# Minibinder design against translationally-controlled tumor protein homolog

The target is the translationally-controlled tumor protein homolog from Percomorphaceae.

Target sequence: MMLAWSVVICSFLPFPSTGDEMFSDAFKVKESENGIFFEVEGKTVTRTEGFDDSLIAANASAEEATEGNESSTISGVDIVLNHKLQETGFDKKQYMTYIKDYVKAVKAKLQETKPDRVESFMADIQPEVKKILGNIKNYQFFTGESMNPEGMVGLLDYREDGITPFMLFFKDGLEIEKC

Starting minibinder: SEEEDDQRRINYFMLLWSLEELIESGKYGEKDKEMMRRMHKKYEKEPKVVYFRNEEHKKLRKLLGQ

This is the structural model for those sequences.
């Protein structure tokens, strides 16, 4: 009954539309200086995820709660877990192919929806892609839940402390919903 | 070295991407054509480090008189 008034959370949906949600502003979100990325800060969490925890809770007594639940302790970045993002791998050649096609699709979208943004987007995105390619070994890559091969791939990195995770998502490839 | 080869691949990729954008825009002059000629010459020697579409490759060759 809390749903009617409690949802003032923006969802960030990828282009092309697949029903995926890459993240929400329930996380700390900030825009990069050149407006190319949303930077989303997370944390590493450990969760107990049993074999169907809701079914287990419905059928088990408190004393039998140890049955089957210790087999599924999961650790990961909360952004990834909450939005069911799927890790994928890229070598440099694969990313070069992917990103040029992806940027071309975003450029085409911007030509239709925000034509005055196209020139600055292209001028700013190319140097950012060069930086990604030069540091490609330092990133983990995540698709949305649907694993659309033509869709956005978010990048996971860690702050200088080596502990605090953050993700980069291409701002111009997202639509904001439910604000 | 492997690192130098990787950096060369990145540099060629970025240069070709910039040239493809210029070709698509139709806004290029003699300085751009000279850059295209240098890139084509390097491409002939190391085609495996250049990643662009077959159609854009054909456009580049035609512009260079190849």
């Amino acid at each position: 009954m809390m749903l009617a008034w409690s949802v003032v959370i923006c969802s960030f949906l990828p282009f092309p539309s697949t029903g995926d949600e890459m993240f929400s502003d329930a996380f700390k979100v900030k825009e990069s200086e050149n407006g190319i990325f949303f930077e989303v800060e997370g944390k590493t969490v450990t969760r107990t995820e049993g074999f169907d925890d809701s079914l287990i809770a419905a059928n088990a007594s408190a004393e039998e709660a140890t049955e089957g639940n210790e087999s599924s302790t999961i650790s990961g970045v909360d952004i990834v877990l909450n939005h069911k993002l799927q890790e994928t791998g890229f070598d440099k050649k694969q990313y070069m192919t992917y990103i040029k096609d992806y940027v071309k699709a975003v450029k085409a979208k911007l030509q239709e929806t925000k034509p005055d943004r196209v020139e600055s987007f292209m001028a700013d995105i190319q140097p950012e892609v060069k930086k990604i390619l030069g540091n490609i070994k330092n990133y983990q890559f995540f698709t949305g839940e649907s694993m659309n091969p033509e869709g956005m791939v978010g990048l996971l990195d860690y702050r200088e402390d080596g502990i605090t995770p953050f993700m980069l998502f291409f701002k111009d490839g997202l639509e904001i919903e439910k604000c | 070295s492997e690192e130098e080869d990787d950096q060369r691949r990145i540099n060629y990729f970025m240069l070709l991407w910039s040239l493809e954008e210029l070709i698509e825009s139709g806004k290029y002059g003699e300085k751009d054509k000279e850059m295209m000629r240098r890139m084509h010459k390097k491409y002939e020697k190391e085609p495996k480090v250049v990643y662009f579409r077959n159609e854009e490759h054909k456009k580049l060759r035609k512009l260079l008189g190849q």

All structures and binding effects here were computed, not measured.

## Around target K92 and K93

Predicted affinity went up for the variant carrying binder edits R9E, E44K and L63A. R9, on helix 1, had only grazed target M96, whereas E9 packed against target K92 and K93 and formed salt bridges with both. An acid plausibly suits these lysines better than arginine does, though the credit is shared with the helix 2 edits, which made no steady contact. Binder K27 also gained a salt bridge to target E119, while binder Y51 left target K93. This variant became the parent.

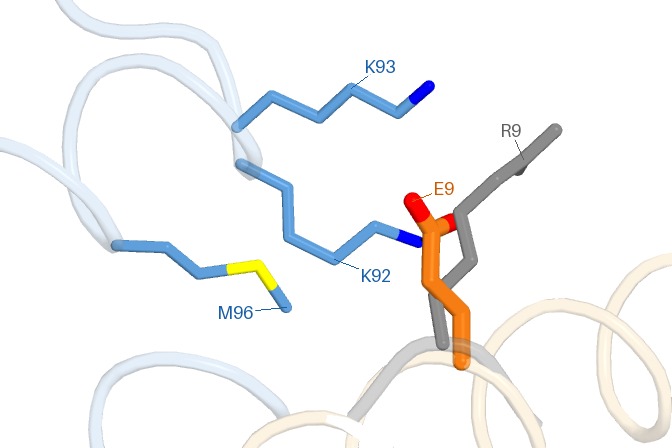
R9E beside target K92, K93 and M96, with the old side chain gray, the new one orange and target residues blue. Throughout, dashed lines are the polar contacts of just the one model drawn; a bond that most other predictions lack is treated as absent in the text.

G26P in the binder's loop, with E34A and P47F in helix 2, gave a variant predicted to bind more strongly than the parent. None of these positions touched the target steadily, before or after. Binder Y51 returned to target K93 and binder E9 lost its bridge there, which does not explain the gain. All three edits were carried forward.

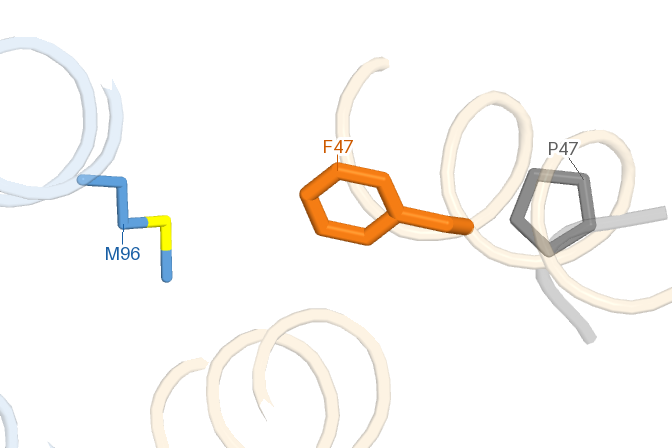
P47F with target M96.

## The nonpolar face of helix 1 and its borders

With the parent as baseline, D6E and M14F sharply lowered predicted affinity. Binder position 6 kept its salt bridge to target K92. M14 had packed on target Q126 and K130, and F14 additionally reached V129 and L133. More contact did not help, perhaps because a rigid ring fits less well than flexible methionine.

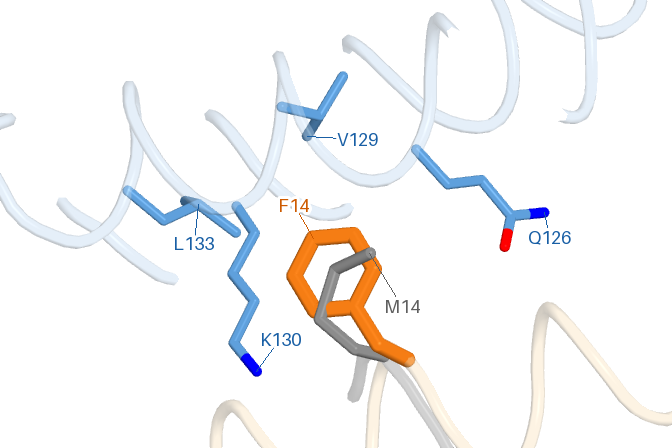
M14F with target Q126, V129, K130 and L133.

When E9K, I10A and E20D were introduced, predicted binding was greatly weakened, and no reliable pose emerged. In the parent, binder I10 packed on target K92 and L133, while E9 and E20 paired with target K92 and K100. Charge reversal, lost nonpolar bulk and a shorter acid could each have contributed.

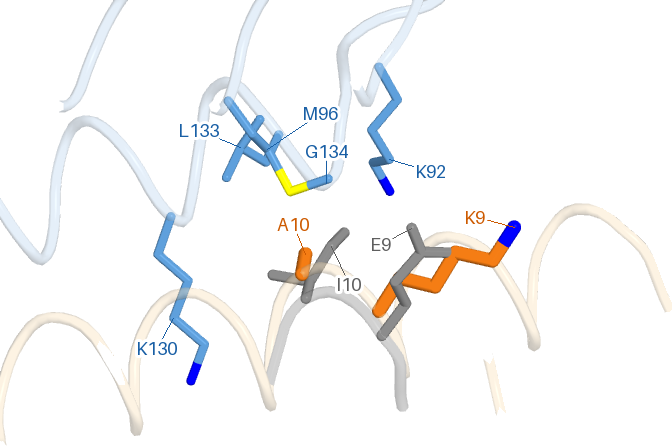
I10A and E9K with target K92, M96, K130, L133 and G134.

The I10E, N11Q and K27D variant performed far worse than the parent in prediction. Binder E10 formed a salt bridge with target K92, but binder D6 and E9 lost theirs, and the new charge lay against nonpolar target L133, probably a poor trade. Binder Q11 lost a faint contact with target K130, and D27 gave up the bridge to target E119.

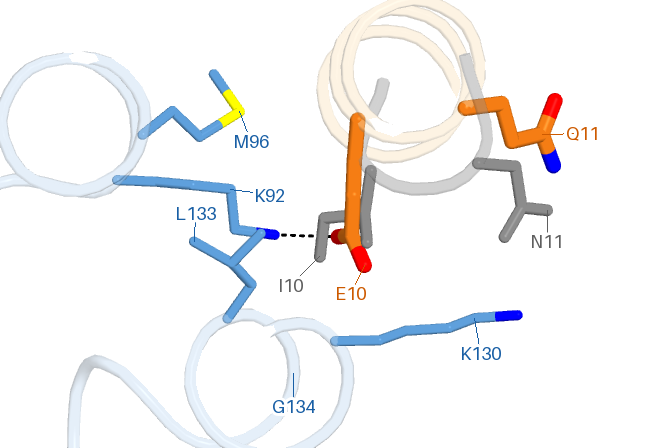
I10E and N11Q with target K92, M96, K130, L133 and G134.

## The aromatic center and its neighbors

Predicted affinity fell steeply for the D6Y, F13I and W17Y variant, which could not be placed with confidence. In the parent, binder F13 packed on target M96, K100 and L133, and binder W17 on target K100, V103, Q126 and V129. Smaller side chains may cover this surface poorly, and tyrosine could not replace D6's charge pairing with target K92.

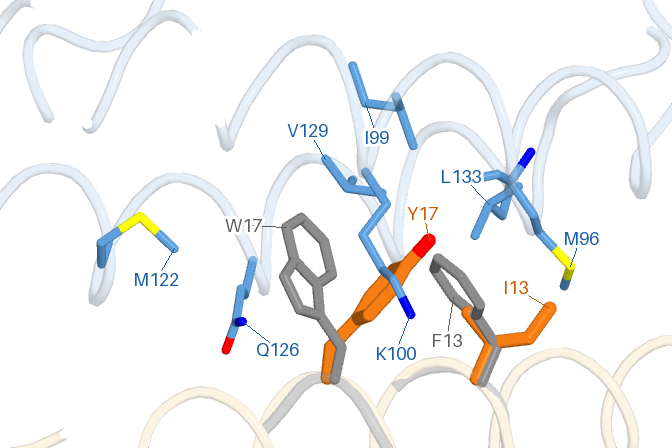
W17Y and F13I, laid onto the parent's pose, with target M96, I99, K100, M122, Q126, V129 and L133.

The variant with Q7I and W17F was predicted to bind much more weakly than the parent. Binder F17 kept target K100, V103 and Q126 but no longer reached V129, which binder M14 picked up. Binder Q7 had only brushed target K130, and I7 made no steady contact. The smaller ring is therefore the likelier cause, though it was not tested alone.

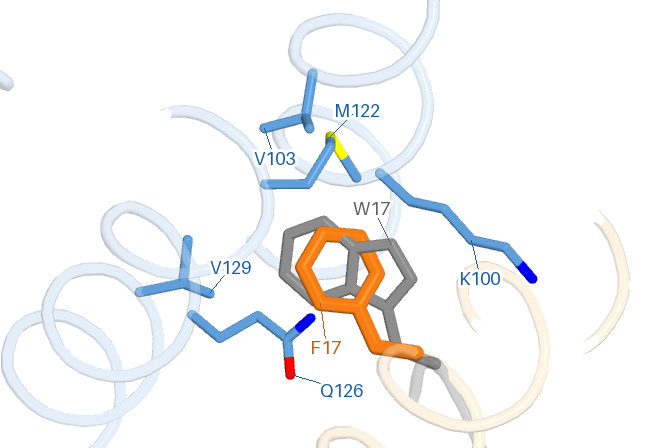
W17F with target K100, V103, M122, Q126 and V129.

Relative to the parent, M14H, W17L and E20Q greatly reduced predicted affinity and left the pose uncertain. The edits made binder position 14 more polar, removed the broad ring at 17 and neutralized the partner of target K100. Any of these could have mattered.

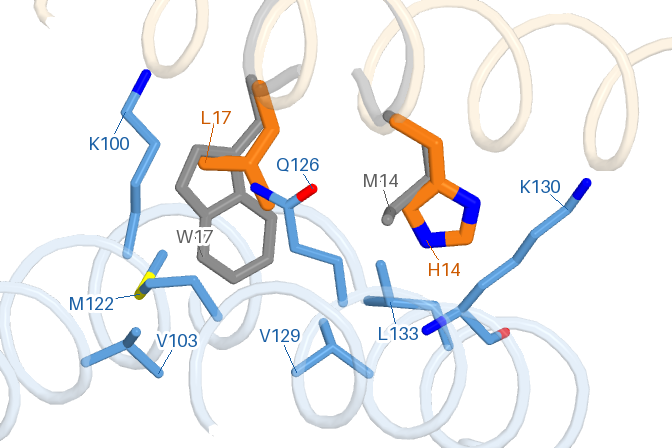
W17L and M14H, laid onto the parent's pose, with target K100, V103, M122, Q126, V129, K130 and L133.

Introducing I10V, S18N and E21H severely weakened modelled binding. Binder V10 kept target K92 and L133 and added M96. Binder N18 lost serine's hydrogen bond to target Q126. Binder H21 still packed on target M122, but offered K107 a hydrogen bond in place of a salt bridge. The loss may lie in these polar contacts.

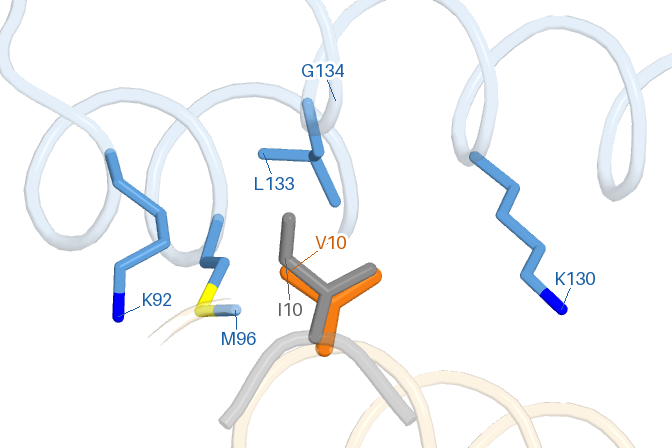
I10V with target K92, M96, K130, L133 and G134.

The E9F, I10W and W17N variant fared far worse than the parent in prediction, with no dependable pose. It removed an acid facing target K92, put a bulky ring beside target L133 and left a small polar group to cover target V103 and V129. All three changes plausibly hurt.

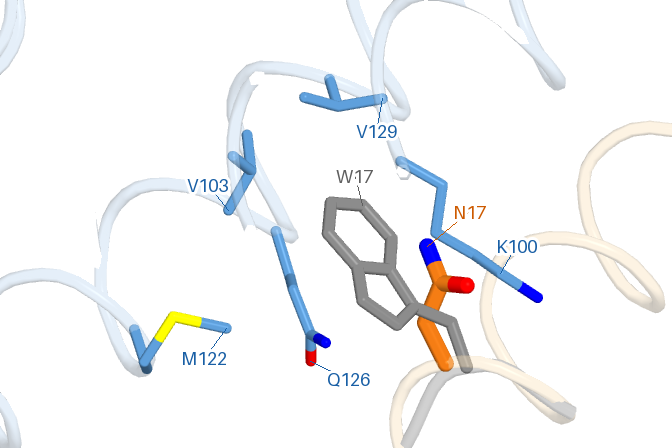
W17N, laid onto the parent's pose, with target K100, V103, M122, Q126 and V129.

Predicted affinity dropped sharply for the E9W, F13V and M14W variant. Binder W9 packed on target K92 and K93 without a salt bridge. Binder V13 held target M96 but lost K100 and L133. Binder W14 stayed on target K130 and hydrogen-bonded to the backbone of Q126. The added rings apparently could not make up for the lost charge and packing.

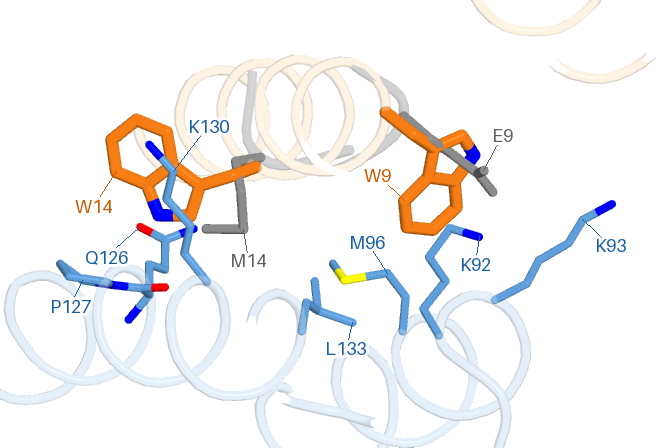
M14W and E9W with target K92, K93, M96, Q126, P127, K130 and L133.

With I10V, F13Y and E20Q, the binder was expected to bind far more weakly than the parent. Binder Y13 gained a hydrogen bond to the backbone of target M96, but both it and Q20 lost target K100. Binder V10 retained only target L133. Releasing K100 may have cost more than the hydrogen bond supplied.

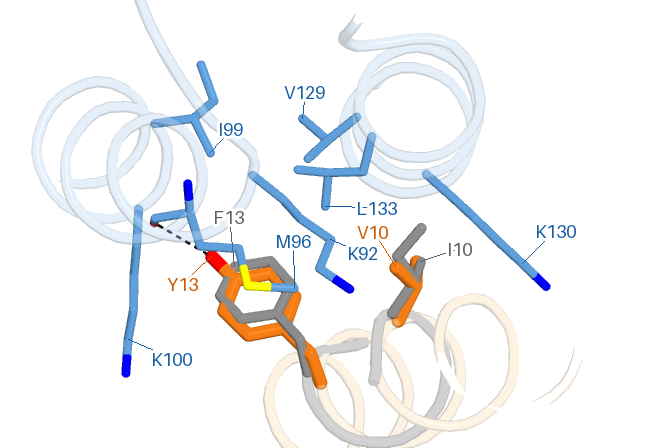
F13Y and I10V with target K92, M96, I99, K100, V129, K130 and L133.

## Helix 2 and target K93

Against the parent, R8T and Y51L raised predicted affinity. Binder position 8 made no steady contact either way. Y51 had packed on target K93, whereas L51 scarcely reached it, and binder E55 formed a salt bridge with that lysine. This bridge had also appeared in much weaker variants, so it is at most a partial explanation. Both edits joined the parent.

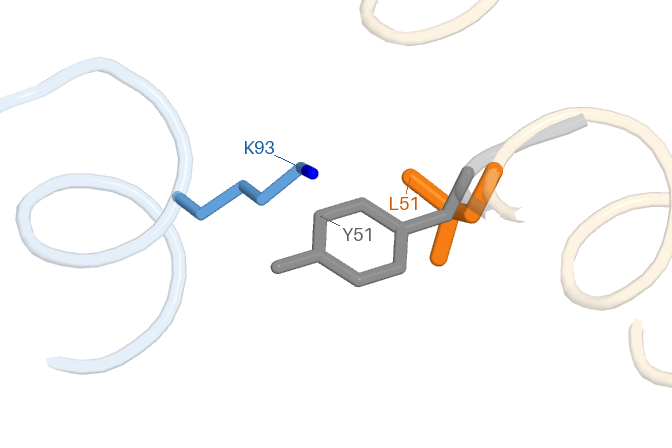
Y51L with target K93.

## Along the length of helix 1

When E2W, F13I and W17H were introduced, predicted binding was much weakened and no credible pose was found. Binder E2 had formed a salt bridge with target K137, which tryptophan cannot do. Both central aromatics were also replaced by smaller residues, probably leaving the target's nonpolar surface underfilled.

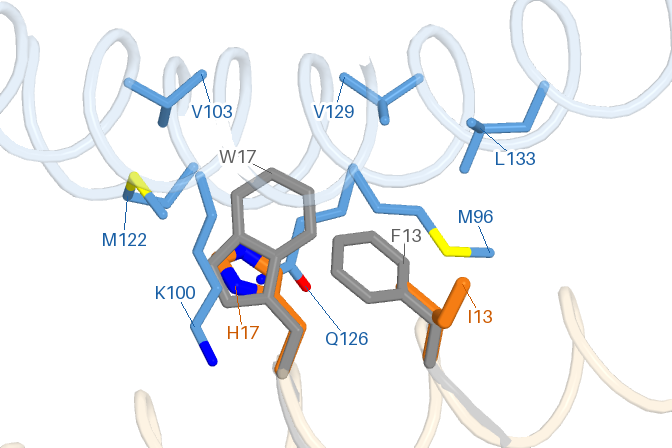
W17H and F13I, laid onto the parent's pose, with target M96, K100, V103, M122, Q126, V129 and L133.

The D6Q, I10V and E20R variant performed far below the parent in prediction. Binder Q6 traded the salt bridge with target K92 for a hydrogen bond and packing, while V10 kept isoleucine's contacts. Binder R20 made no steady contact, as might be expected of a positive charge facing target K100. The lost charge pairs are the likeliest cause.

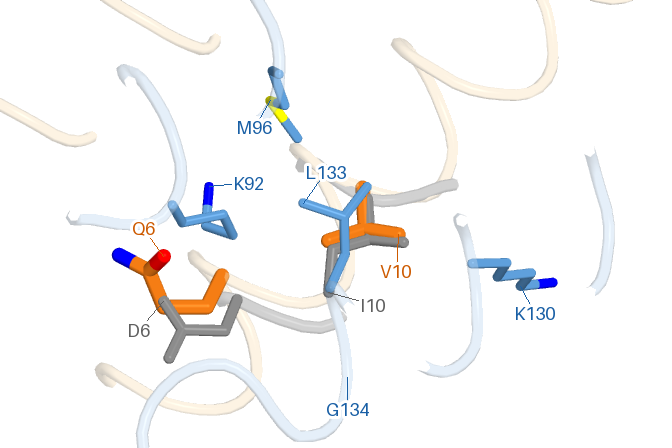
I10V and D6Q with target K92, M96, K130, L133 and G134.

Predicted affinity went down steeply for the W17T, E21V and K27H variant. Binder T17 touched only target Q126. Binder V21 kept target M122 but lost the bridge to K107, and H27 offered target E119 only a hydrogen bond. Both packing and charge pairing thinned, which probably explains the drop.

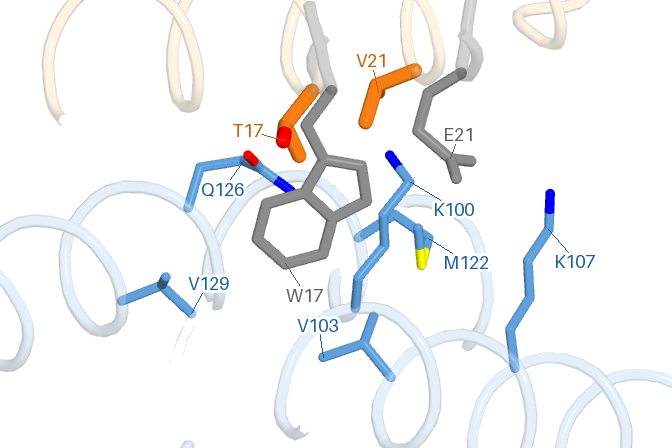
W17T and E21V with target K100, V103, K107, M122, Q126 and V129.

## Helix 2 and the K92 edge

The variant with F52V and E56R was predicted to bind about as strongly as the parent. Neither helix 2 position touched the target steadily, before or after. Salt bridges from binder E24 to target K107 and binder E55 to target K93 disappeared, suggesting that they are dispensable. The parent was retained.

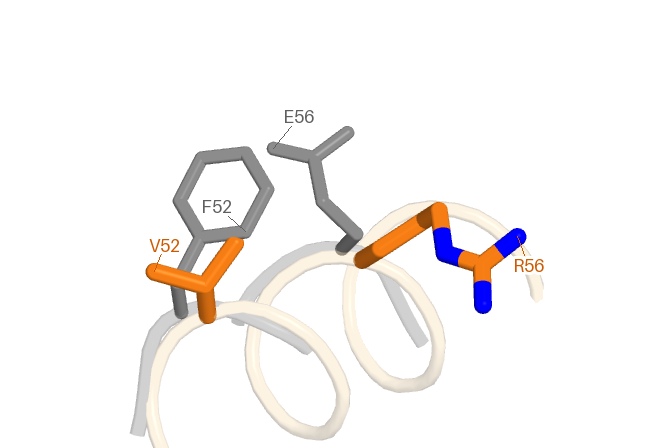
F52V and E56R, with no target residue near enough to draw.

With the parent as baseline, E9D and M36Y left predicted affinity essentially level. Binder D9 kept both the packing and the salt bridge with target K92, suggesting that either acid serves here. Binder position 36 stayed clear of the target. Neither edit was kept.

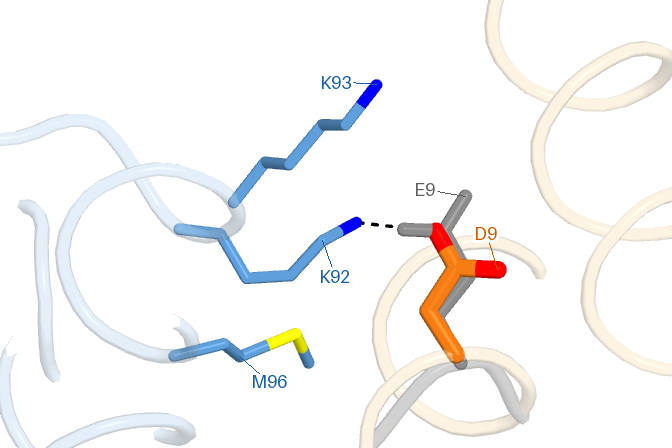
E9D with target K92, K93 and M96.

## The interface as a whole

The best design carried R8T, R9E, G26P, E34A, E44K, P47F, Y51L and L63A. It was predicted to bind far better than the start, with a confidently modelled interface.

Final minibinder: SEEEDDQTEINYFMLLWSLEELIESPKYGEKDKAMMRRMHKKYKKEFKVVLFRNEEHKKLRKALGQ

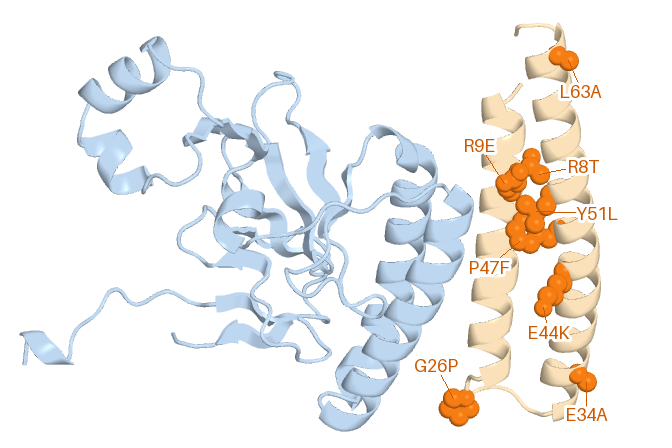
The final complex, with the target pale blue, the binder pale orange and side chains that differ from the start as orange spheres.

The predictions favor a helix that lays a nonpolar stripe against the target's helices. Binder I10 covers target K92 and L133, F13 covers M96, K100 and L133, M14 covers Q126 and K130, and W17 covers K100, V103, Q126 and V129. The favored side chains are branched aliphatic at 10, phenylalanine at 13, flexible and nonpolar at 14 and tryptophan at 17. Every variant that altered this stripe was predicted to be far weaker, although each carried several edits.

Around the stripe, the predictions favor acids facing the target's lysines: binder E2 for K137, D6 and either acid at 9 for K92, E20 for K100 and E21 for K107. Binder K27 supplies the opposite charge for target E119. Helix 2 tolerated more change. The modelled outcomes argue against shrinking the central aromatics, placing rings at 10 or 14, putting charge into the stripe, and neutralizing or reversing the acids at 6, 9, 20 and 21.